# A nanobody against the POTRA domain of bovine Sam50

The target is the POTRA domain of sorting and assembly machinery component 50 homolog (Sam50) from Bos taurus, a protein that helps insert β-barrels into the mitochondrial outer membrane. The binding site spans a β-strand near the domain's N-terminus, the neighboring helical surface and the adjoining loops.

Target sequence: VVVQHVHFDGLGRTKDDIIMYEIRDVFKAKNLIEVMRKSHEAREKLLRLGIFRQVDVLIDTCQGDDALPNGLDVTFEVTEL

Starting nanobody (VHH): QVQLQESGGGLVQAGGSLRLSCAASGRSISDFTNGWFRQAPGKEREFVAAIDWRDGSTNYADSVKGRFTISRDNAKNTVYLQMNSLKPEDTAVYYCAALGYEGKYTLKRYWGQGTQVTVSS

A model of the two together, with the target as the first chain:
Amino acid sequence: VVVQHVHFDGLGRTKDDIIMYEIRDVFKAKNLIEVMRKSHEAREKLLRLGIFRQVDVLIDTCQGDDALPNGLDVTFEVTEL
Amino acid sequence: QVQLQESGGGLVQAGGSLRLSCAASGRSISDFTNGWFRQAPGKEREFVAAIDWRDGSTNYADSVKGRFTISRDNAKNTVYLQMNSLKPEDTAVYYCAALGYEGKYTLKRYWGQGTQVTVSS
């Protein structure tokens, strides 16, 4: 299992390296259980930033031209304060 | 976008050494957490090593700790993997990877095309 993409849905215009830092451990996951656990931990870290009212996590197989057979995508759906 | 091209793979005897290079173009490697993955025949692609873009800290798979060293040269826009004390189980296609933003709200792992490393006993 390889996490290939992490998407944020619901963000405003600003890119922020701090967001990348908070979720980068998701990319270290070696299996589905770890993807789930690390994604939950990332959700909690994002909420602790204090800039989101809500953060939801979706995990799906990676699609598209660069998809690996064992590739996963993680989406963080956020509502900003 | 970033384009990644690996080189330095080849055939080496067990106990030997190789240095892989990953030349980046289009964007600076300093914008990414850079890493190496490998894929042996019939197996899933697996993590080998990474170097963090912010603090330069390194991380290694347990199977390569003490034998492999990741490094980078920002001036040459190139990431390296020094592989020492090679074993037959290190045989794989090695892929350079760059983890960074694509557009505004996607973090993506960009991949090179891979270089074959074969370790004979």
């Amino acid at each position: 299992v390889v996490v290939q993409h992490v998407h944020f849905d619901g963000l405003g215009r600003t890119k922020d390296d701090i967001i990348m830092y908070e979720i980068r451990d998701v990319f270290k996951a070696k299996n589905l259980i770890e993807v789930m656990r690390k994604s939950h931990e990332a959700r909690e870290k994002l909420l602790r930033l204090g800039i989101f009212r809500q953060v939801d996590v979706l995990i799906d197989t990676c699609q598209g031209d660069d998809a690996l057979p064992n590739g996963l995508d993680v989406t963080f759906e956020v509502t900003e304060l | 976008q970033v384009q990644l091209q690996e080189s330095g793979g080849g055939l080496v005897q067990a106990g030997g050494s190789l240095r892989l290079s990953c030349a980046a173009s289009g964007r600076s490697i300093s914008d990414f957490t850079n890493g190496w993955f490998r894929q042996a025949p019939g197996k899933e692609r697996e993590f080998v090593a990474a170097i963090d873009w912010r603090d330069g800290s390194t991380n290694y798979a347990d199977s390569v700790k003490g034998r492999f060293t990741i490094s980078r040269d920002n001036a040459k826009n190139t990431v390296y993997l020094q592989m020492n004390s090679l074993k037959p189980e290190d045989t794989a296609v090695y892929y350079c990877a760059a983890l960074g933003y694509e557009g505004k709200y996607t973090l993506k792992r960009y991949w090179g095309q891979g270089t074959q490393v074969t370790v004979s006993s």

Residues are numbered sequentially along each chain, without an antibody numbering scheme. All structures and outcomes come from a structural model, so the effects are plausible predictions that no experiment has checked. Each design mutates the reference, meaning the best nanobody up to that point, and is compared with it.

## The CDR3 strand

The CDR3 mutation p.Lys108Leu gives a large predicted loss. In the starting reference, Lys108 lies against the target's His5 and forms a salt bridge with its Asp66. Leucine offers no charge to that carboxylate, which probably explains the result, although the model cannot place the mutant reliably.

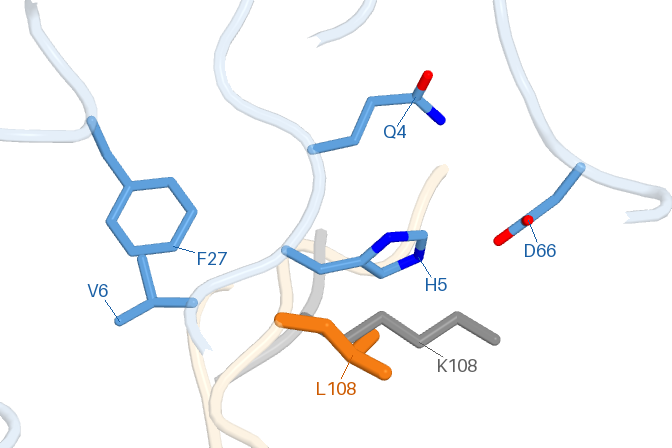
The p.Lys108Leu mutation near target His5 and Asp66, with the old side chain in gray, the new one in orange and target residues in blue. Each close-up shows one of several predicted models, with close polar atoms joined by dashes; the discussion ignores those that don't recur across predictions.

Next door, p.Leu107Pro is strongly disfavored by the calculation. Leu107 pairs its backbone with the target's Val6, while its side chain meets a hydrophobic patch of target Met20, Ile23 and Phe27. No dependable complex emerges for the mutant. Proline lacks an amide hydrogen and constrains the backbone, so it likely disrupts the strand pairing.

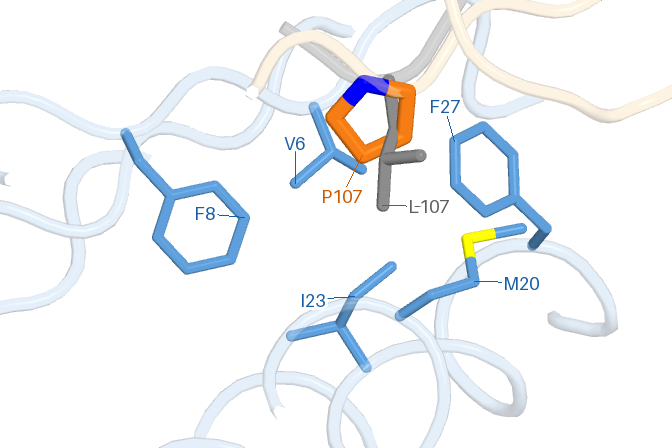
The p.Leu107Pro mutation with target Val6, Phe8, Met20, Ile23 and Phe27.

Combining p.Trp53Arg in CDR2 with p.Arg109Asn in CDR3 is predicted to diminish binding sharply. Trp53 rests on the target's Asp17 and Met20. Arg109 pairs with the backbone of target Gln4, hydrogen-bonds to the backbones of Val3 and Phe27, and leans on Phe27. Both replacements could weaken this packing, but the mutant's placement is uncertain and their effects cannot be separated.

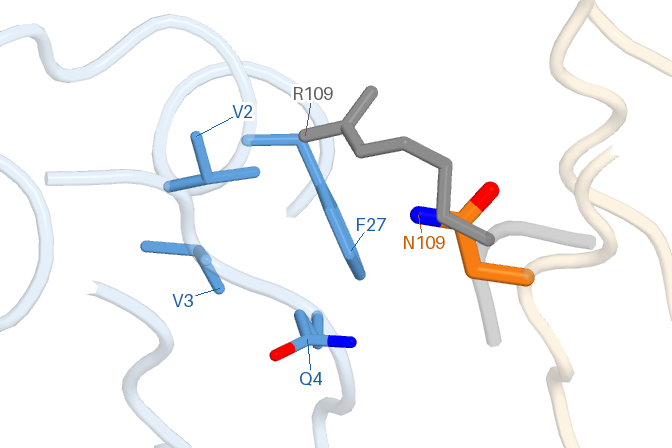
The p.Arg109Asn mutation, laid onto the earlier design's pose, with target Val2, Val3, Gln4 and Phe27.

The design carrying p.Leu107Tyr and p.Lys108Arg outperforms the reference in silico. Tyr107 keeps the pairing with target Val6 and the contacts with Met20 and Phe27, and now reaches Phe8 and hydrogen-bonds to the backbone of Asp16. The binder's Tyr101 shifts its own bond from that backbone to the Asp16 side chain. Arg108 preserves lysine's contacts with target His5 and Asp66. The tyrosine's reach is a plausible source of the gain, but this design cannot apportion credit. Both mutations enter the reference.

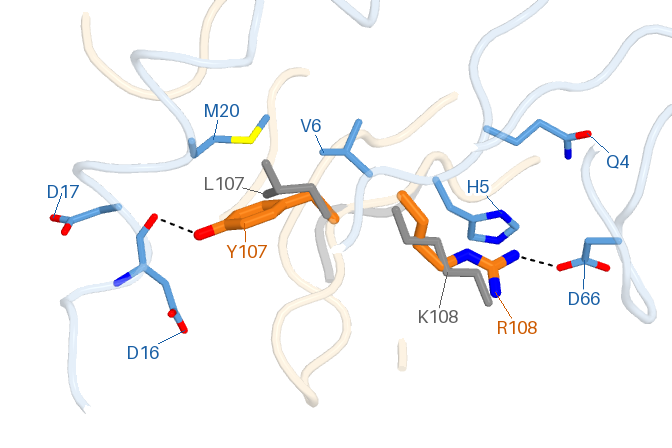
The p.Leu107Tyr and p.Lys108Arg mutations with target His5, Val6, Asp16, Met20 and Asp66.

## CDR1 and the CDR3 side chains

In CDR1, p.Thr33Asp yields a predicted gain and is carried forward. Thr33 has no persistent contact with the target, whereas Asp33 forms a salt bridge with Arg24 on the target's helix. That arginine already pairs with the binder's Asp52, and the added carboxylate appears to outweigh a lost hydrogen bond between binder Tyr101 and target Asp16.

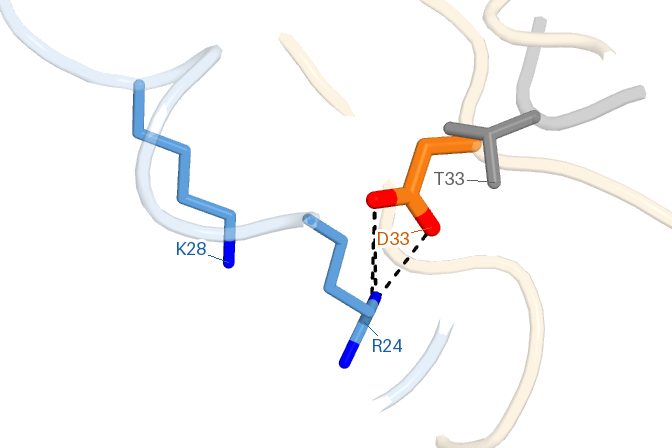
The p.Thr33Asp mutation with target Arg24 and Lys28.

With p.Tyr105His in CDR3, the design scores below the reference. Tyr105 pairs with the backbone of target Phe8 and lies against Phe8 and Leu11. Histidine retains these contacts and adds hydrogen bonds to target His7 and Asp16. Elsewhere, binder Tyr101 regains its bond to Asp16, and framework Trp111 leaves target Val2. The smaller, more polar ring may cover the hydrophobic surface less well, so extra hydrogen bonds do not guarantee a gain.

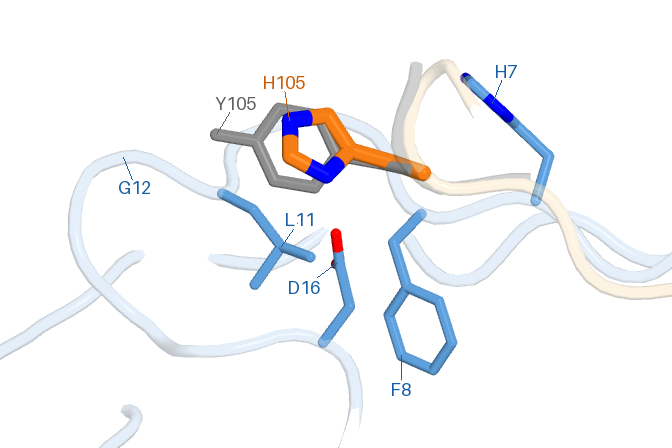
The p.Tyr105His mutation with target His7, Phe8, Leu11 and Asp16.

The CDR1 mutation p.Asn34Ile is essentially neutral in the calculation and is not retained. Neither side chain engages the target consistently. Binder Tyr105 loses its packing against target Phe8, and Tyr107 its packing against Asp16, without evident cost.

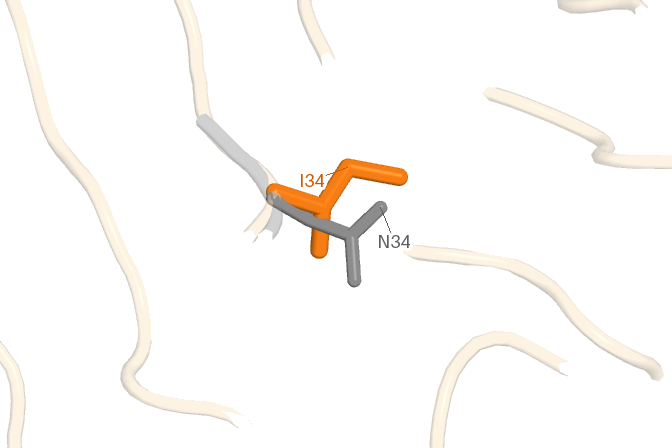
The p.Asn34Ile mutation, with no target residue near enough to be drawn.

The p.Tyr107Val design underperforms in silico. Valine maintains the pairing with target Val6 and still touches Met20, Ile23 and Phe27, but gives up tyrosine's contacts with Phe8, Asp16 and Ile19, including the hydrogen bond. New contacts from binder Tyr101 to target Asp16, Asp17 and Ile19 do not make up the difference. Valine seems too short to fill the space between the target's strand and helix.

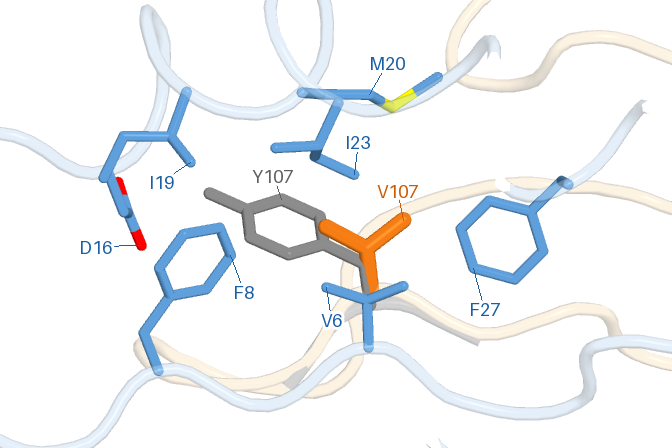
The p.Tyr107Val mutation with target Val6, Phe8, Asp16, Ile19, Met20, Ile23 and Phe27.

## The helix face and the base of CDR3

In CDR2, p.Asp52Pro is predicted to diminish binding. Asp52 forms a salt bridge with the target's Arg24, which proline only grazes. The binder's Asp33 apparently cannot stand in for both carboxylates, and proline may also constrain the loop.

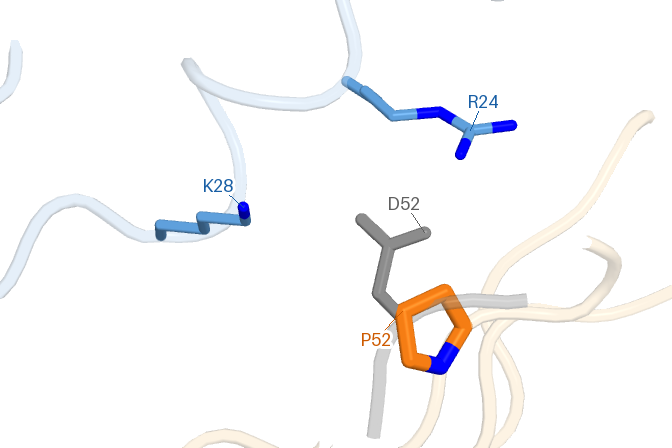
The p.Asp52Pro mutation with target Arg24 and Lys28.

Together, the CDR3 mutations p.Leu99Trp and p.Arg109Lys score far below the reference. Leu99 contacts target Phe27, and tryptophan extends onto Met20 and Lys28 as well. Lys109 keeps arginine's hydrogen bonds but no longer reaches target Val2. Framework Phe47 gains contact with target Lys28, while the salt bridge from binder Asp33 to target Arg24 disappears. The bulky indole may disturb that pair, though neither mutation is isolated here.

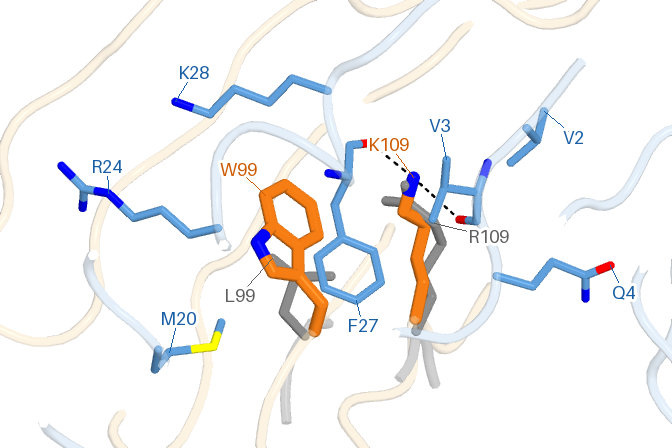
The p.Leu99Trp and p.Arg109Lys mutations with target Val2, Met20, Arg24, Phe27 and Lys28.

On its own, p.Arg109Gln is favored by the calculation and joins the reference. Glutamine retains the pairing with target Gln4 and both the packing and the backbone hydrogen bond at Phe27, while releasing Val2 and Val3. The framework contacts also change: binder Phe37 meets target Lys28, Glu44 moves from target Asn70 to Lys30 and Asn31, and Arg45 leaves target Leu68. Position 109 evidently needs no positive charge, and the gain may come from this reseating of the framework.

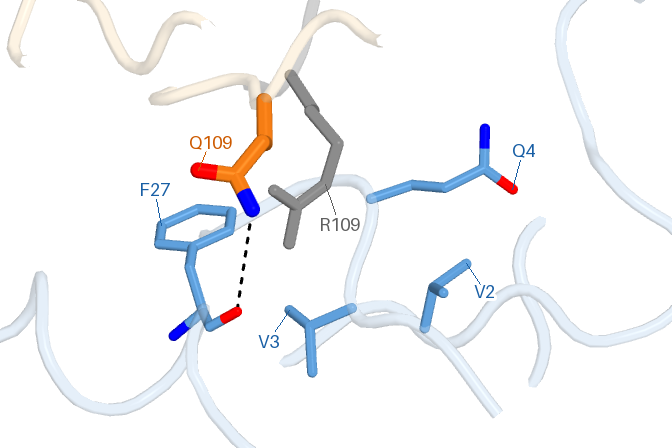
The p.Arg109Gln mutation with target Val2, Val3, Gln4 and Phe27.

A large predicted loss follows from p.Asp33Ile in CDR1. Isoleucine lies against the target's Met20 and Arg24 but cannot replace the salt bridge to Arg24. As with the original threonine, a neutral side chain seems to serve this charged spot less well than aspartate.

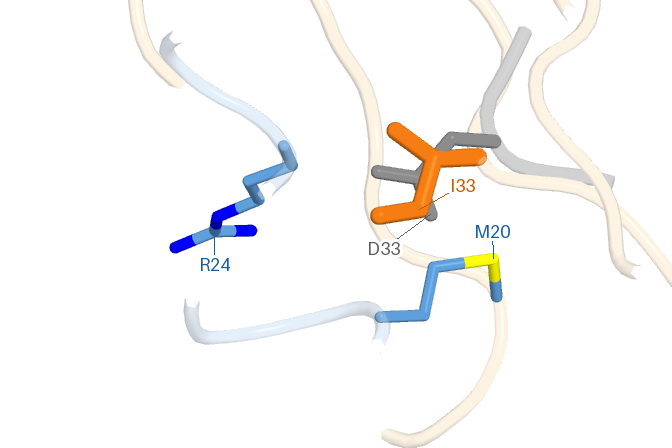
The p.Asp33Ile mutation with target Met20 and Arg24.

## CDR2 and CDR3 along the strand and helix

The p.Tyr107Asn design underperforms the reference by a wide margin in silico, and its position on the target is unresolved. Tyr107 spans target Phe8, Ile19, Met20, Ile23 and Phe27 and bonds to the Asp16 backbone. Asparagine is short and polar, so it probably loses the reach, as valine does, and also the hydrophobic packing that valine and leucine provide.

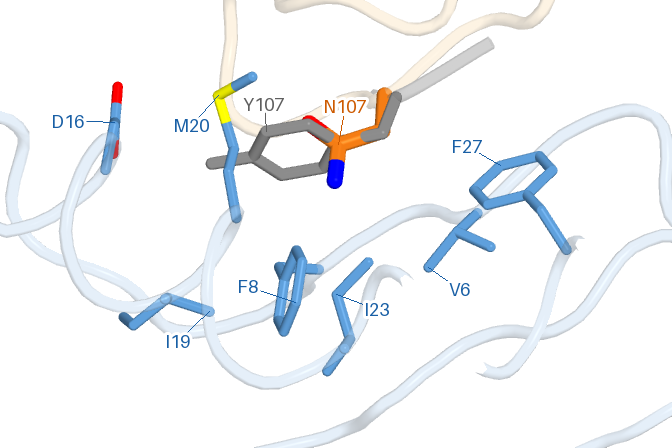
The p.Tyr107Asn mutation with target Phe8, Asp16, Ile19, Met20, Ile23 and Phe27.

In CDR3, p.Leu99Tyr is predicted to diminish binding greatly. Tyrosine touches the same target residues as leucine does in this reference: Met20, Arg24 and Phe27. However, binder Asp33 now pairs with target Lys28 and sits near the like-charged Asp25, while framework Phe37 and Glu44 lose their contacts with target Lys28, Lys30 and Asn31. The larger ring appears to push the surrounding interface out of register.

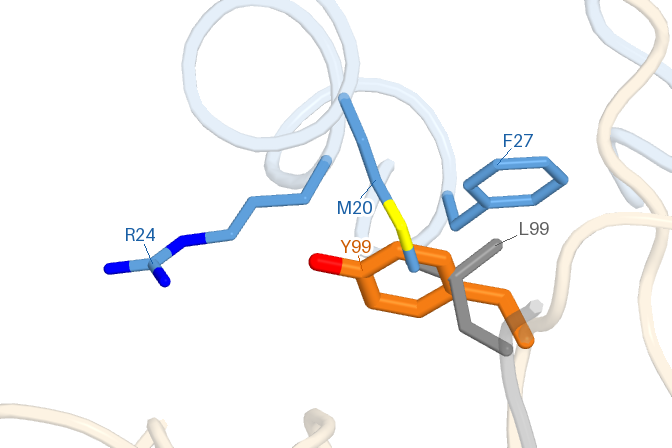
The p.Leu99Tyr mutation with target Met20, Arg24 and Phe27.

Pairing p.Trp53Val in CDR2 with p.Gly100Val in CDR3 produces a steep predicted loss. Trp53 rests on target Met20, whereas Val53 makes no lasting contact, and neither glycine nor valine at position 100 engages the target. Binder Glu44 also loses its bond to target Asn31, and Thr106 and Tyr107 their packing against His5 and Asp16. Lost aromatic cover, reduced loop flexibility or both could be responsible.

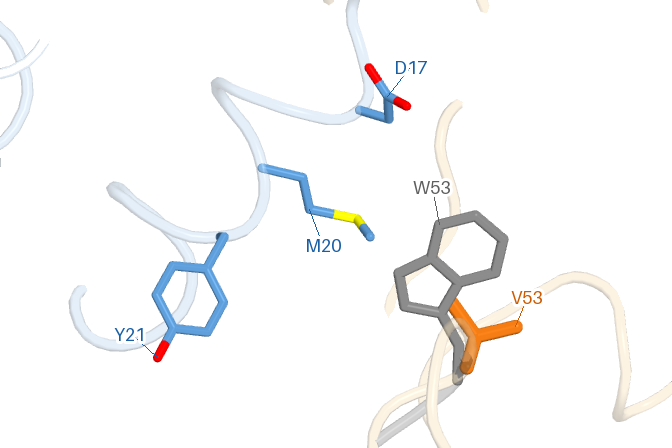
The p.Trp53Val mutation with target Asp17, Met20 and Tyr21.

The calculation disfavors p.Tyr105Val in CDR3. Valine keeps the backbone pairing with target Phe8 and still touches Phe8 and Leu11, although binder Asp52 loses a hydrogen bond to target Tyr21. The local contacts do not explain the decline. Together with the histidine result, it suggests that this surface prefers a large aromatic side chain.

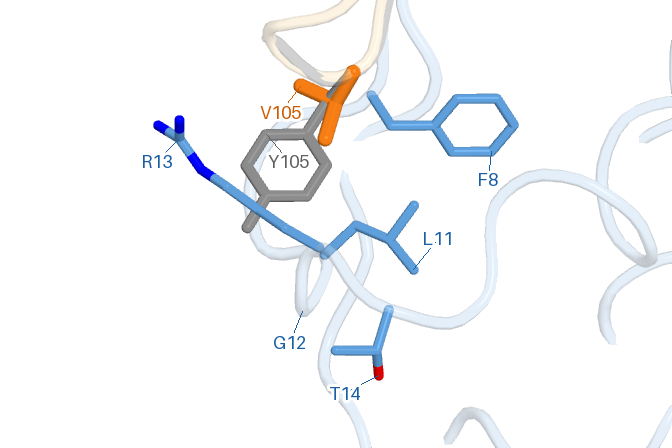
The p.Tyr105Val mutation with target Phe8, Leu11, Gly12, Arg13 and Thr14.

A design with p.Asp33Gly in CDR1 and p.Tyr107Met in CDR3 scores well below the reference, by a large margin. Glycine removes the salt bridge to target Arg24. Methionine retains the Val6 pairing and the contacts with target Met20, Ile23 and Phe27, but misses Phe8, Asp16 and Ile19. The nanobody also shifts on the target. Other replacements at each position are disfavored singly, so both mutations may contribute.

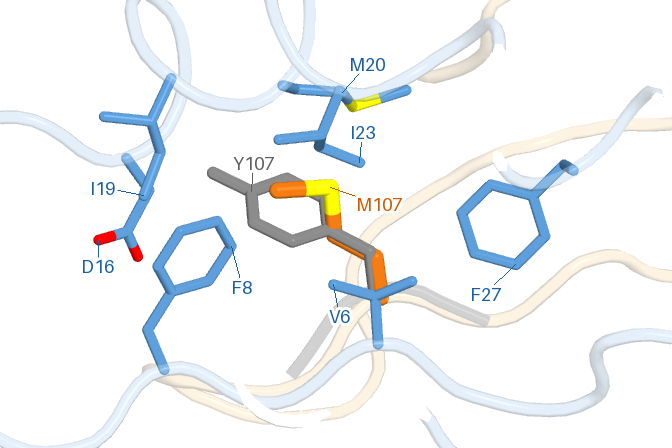
The p.Tyr107Met mutation with target Val6, Phe8, Asp16, Ile19, Met20, Ile23 and Phe27.

The adjacent CDR3 mutations p.Leu99Phe and p.Gly100Phe bring a large predicted loss, and the model settles on no reliable binding arrangement. Leu99 fits against target Met20, Arg24 and Phe27, while Gly100 has no stable contact. Crowding would be consistent with the other aromatic replacements at position 99, but the loss of glycine may matter as well.

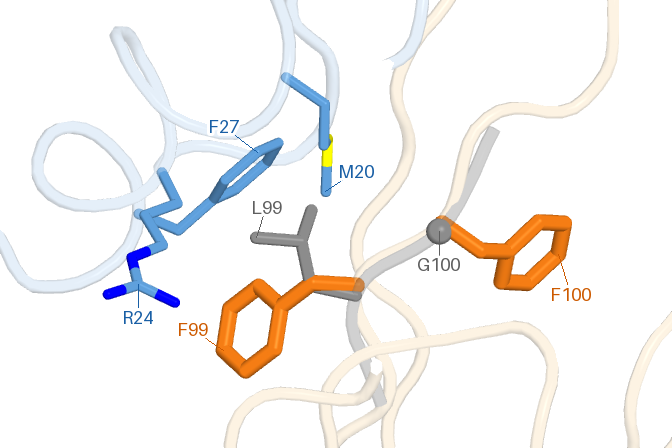
The p.Leu99Phe and p.Gly100Phe mutations with target Met20, Arg24 and Phe27.

## The assembled interface

The best design overall carries p.Thr33Asp, p.Leu107Tyr, p.Lys108Arg and p.Arg109Gln. It far outperforms the starting nanobody in silico, and its interface is modelled with confidence.

Final nanobody: QVQLQESGGGLVQAGGSLRLSCAASGRSISDFDNGWFRQAPGKEREFVAAIDWRDGSTNYADSVKGRFTISRDNAKNTVYLQMNSLKPEDTAVYYCAALGYEGKYTYRQYWGQGTQVTVSS

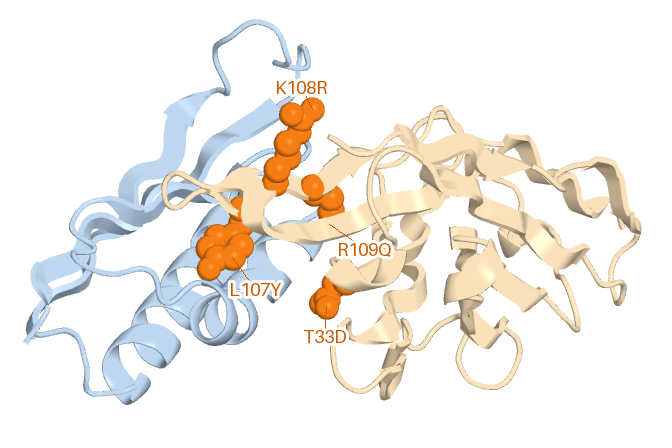
The whole final complex, with the target in pale blue, the binder in pale orange and the side chains that differ from the start as orange spheres.

## What the target wants from a binder

The predictions favor a CDR3 that runs alongside the target's strand, with binder positions 105, 107 and 109 pairing with the backbones of target Phe8, Val6 and Gln4. Position 107 does best with tyrosine, which fills the hydrophobic space between strand and helix and bonds to the target's Asp16 backbone. Position 105 also prefers tyrosine, over target Phe8 and Leu11. Position 108 favors a positive charge facing target Asp66, and position 109 prefers neutral glutamine to arginine beside target Phe27.

On the helix, the calculation favors aspartates at binder positions 33 and 52 around target Arg24, and a medium-sized leucine at 99 against target Met20, Arg24 and Phe27. Trp53 and Gly100 are reasonable to keep, though each is changed only alongside another mutation.

The predictions argue against proline or a small or short polar side chain at 107, smaller side chains at 105, aromatic bulk at 99, and loss of charge at 33, 52 or 108. Added contacts appear to be of little help when they come at the cost of a salt bridge or unsettle the neighboring interface.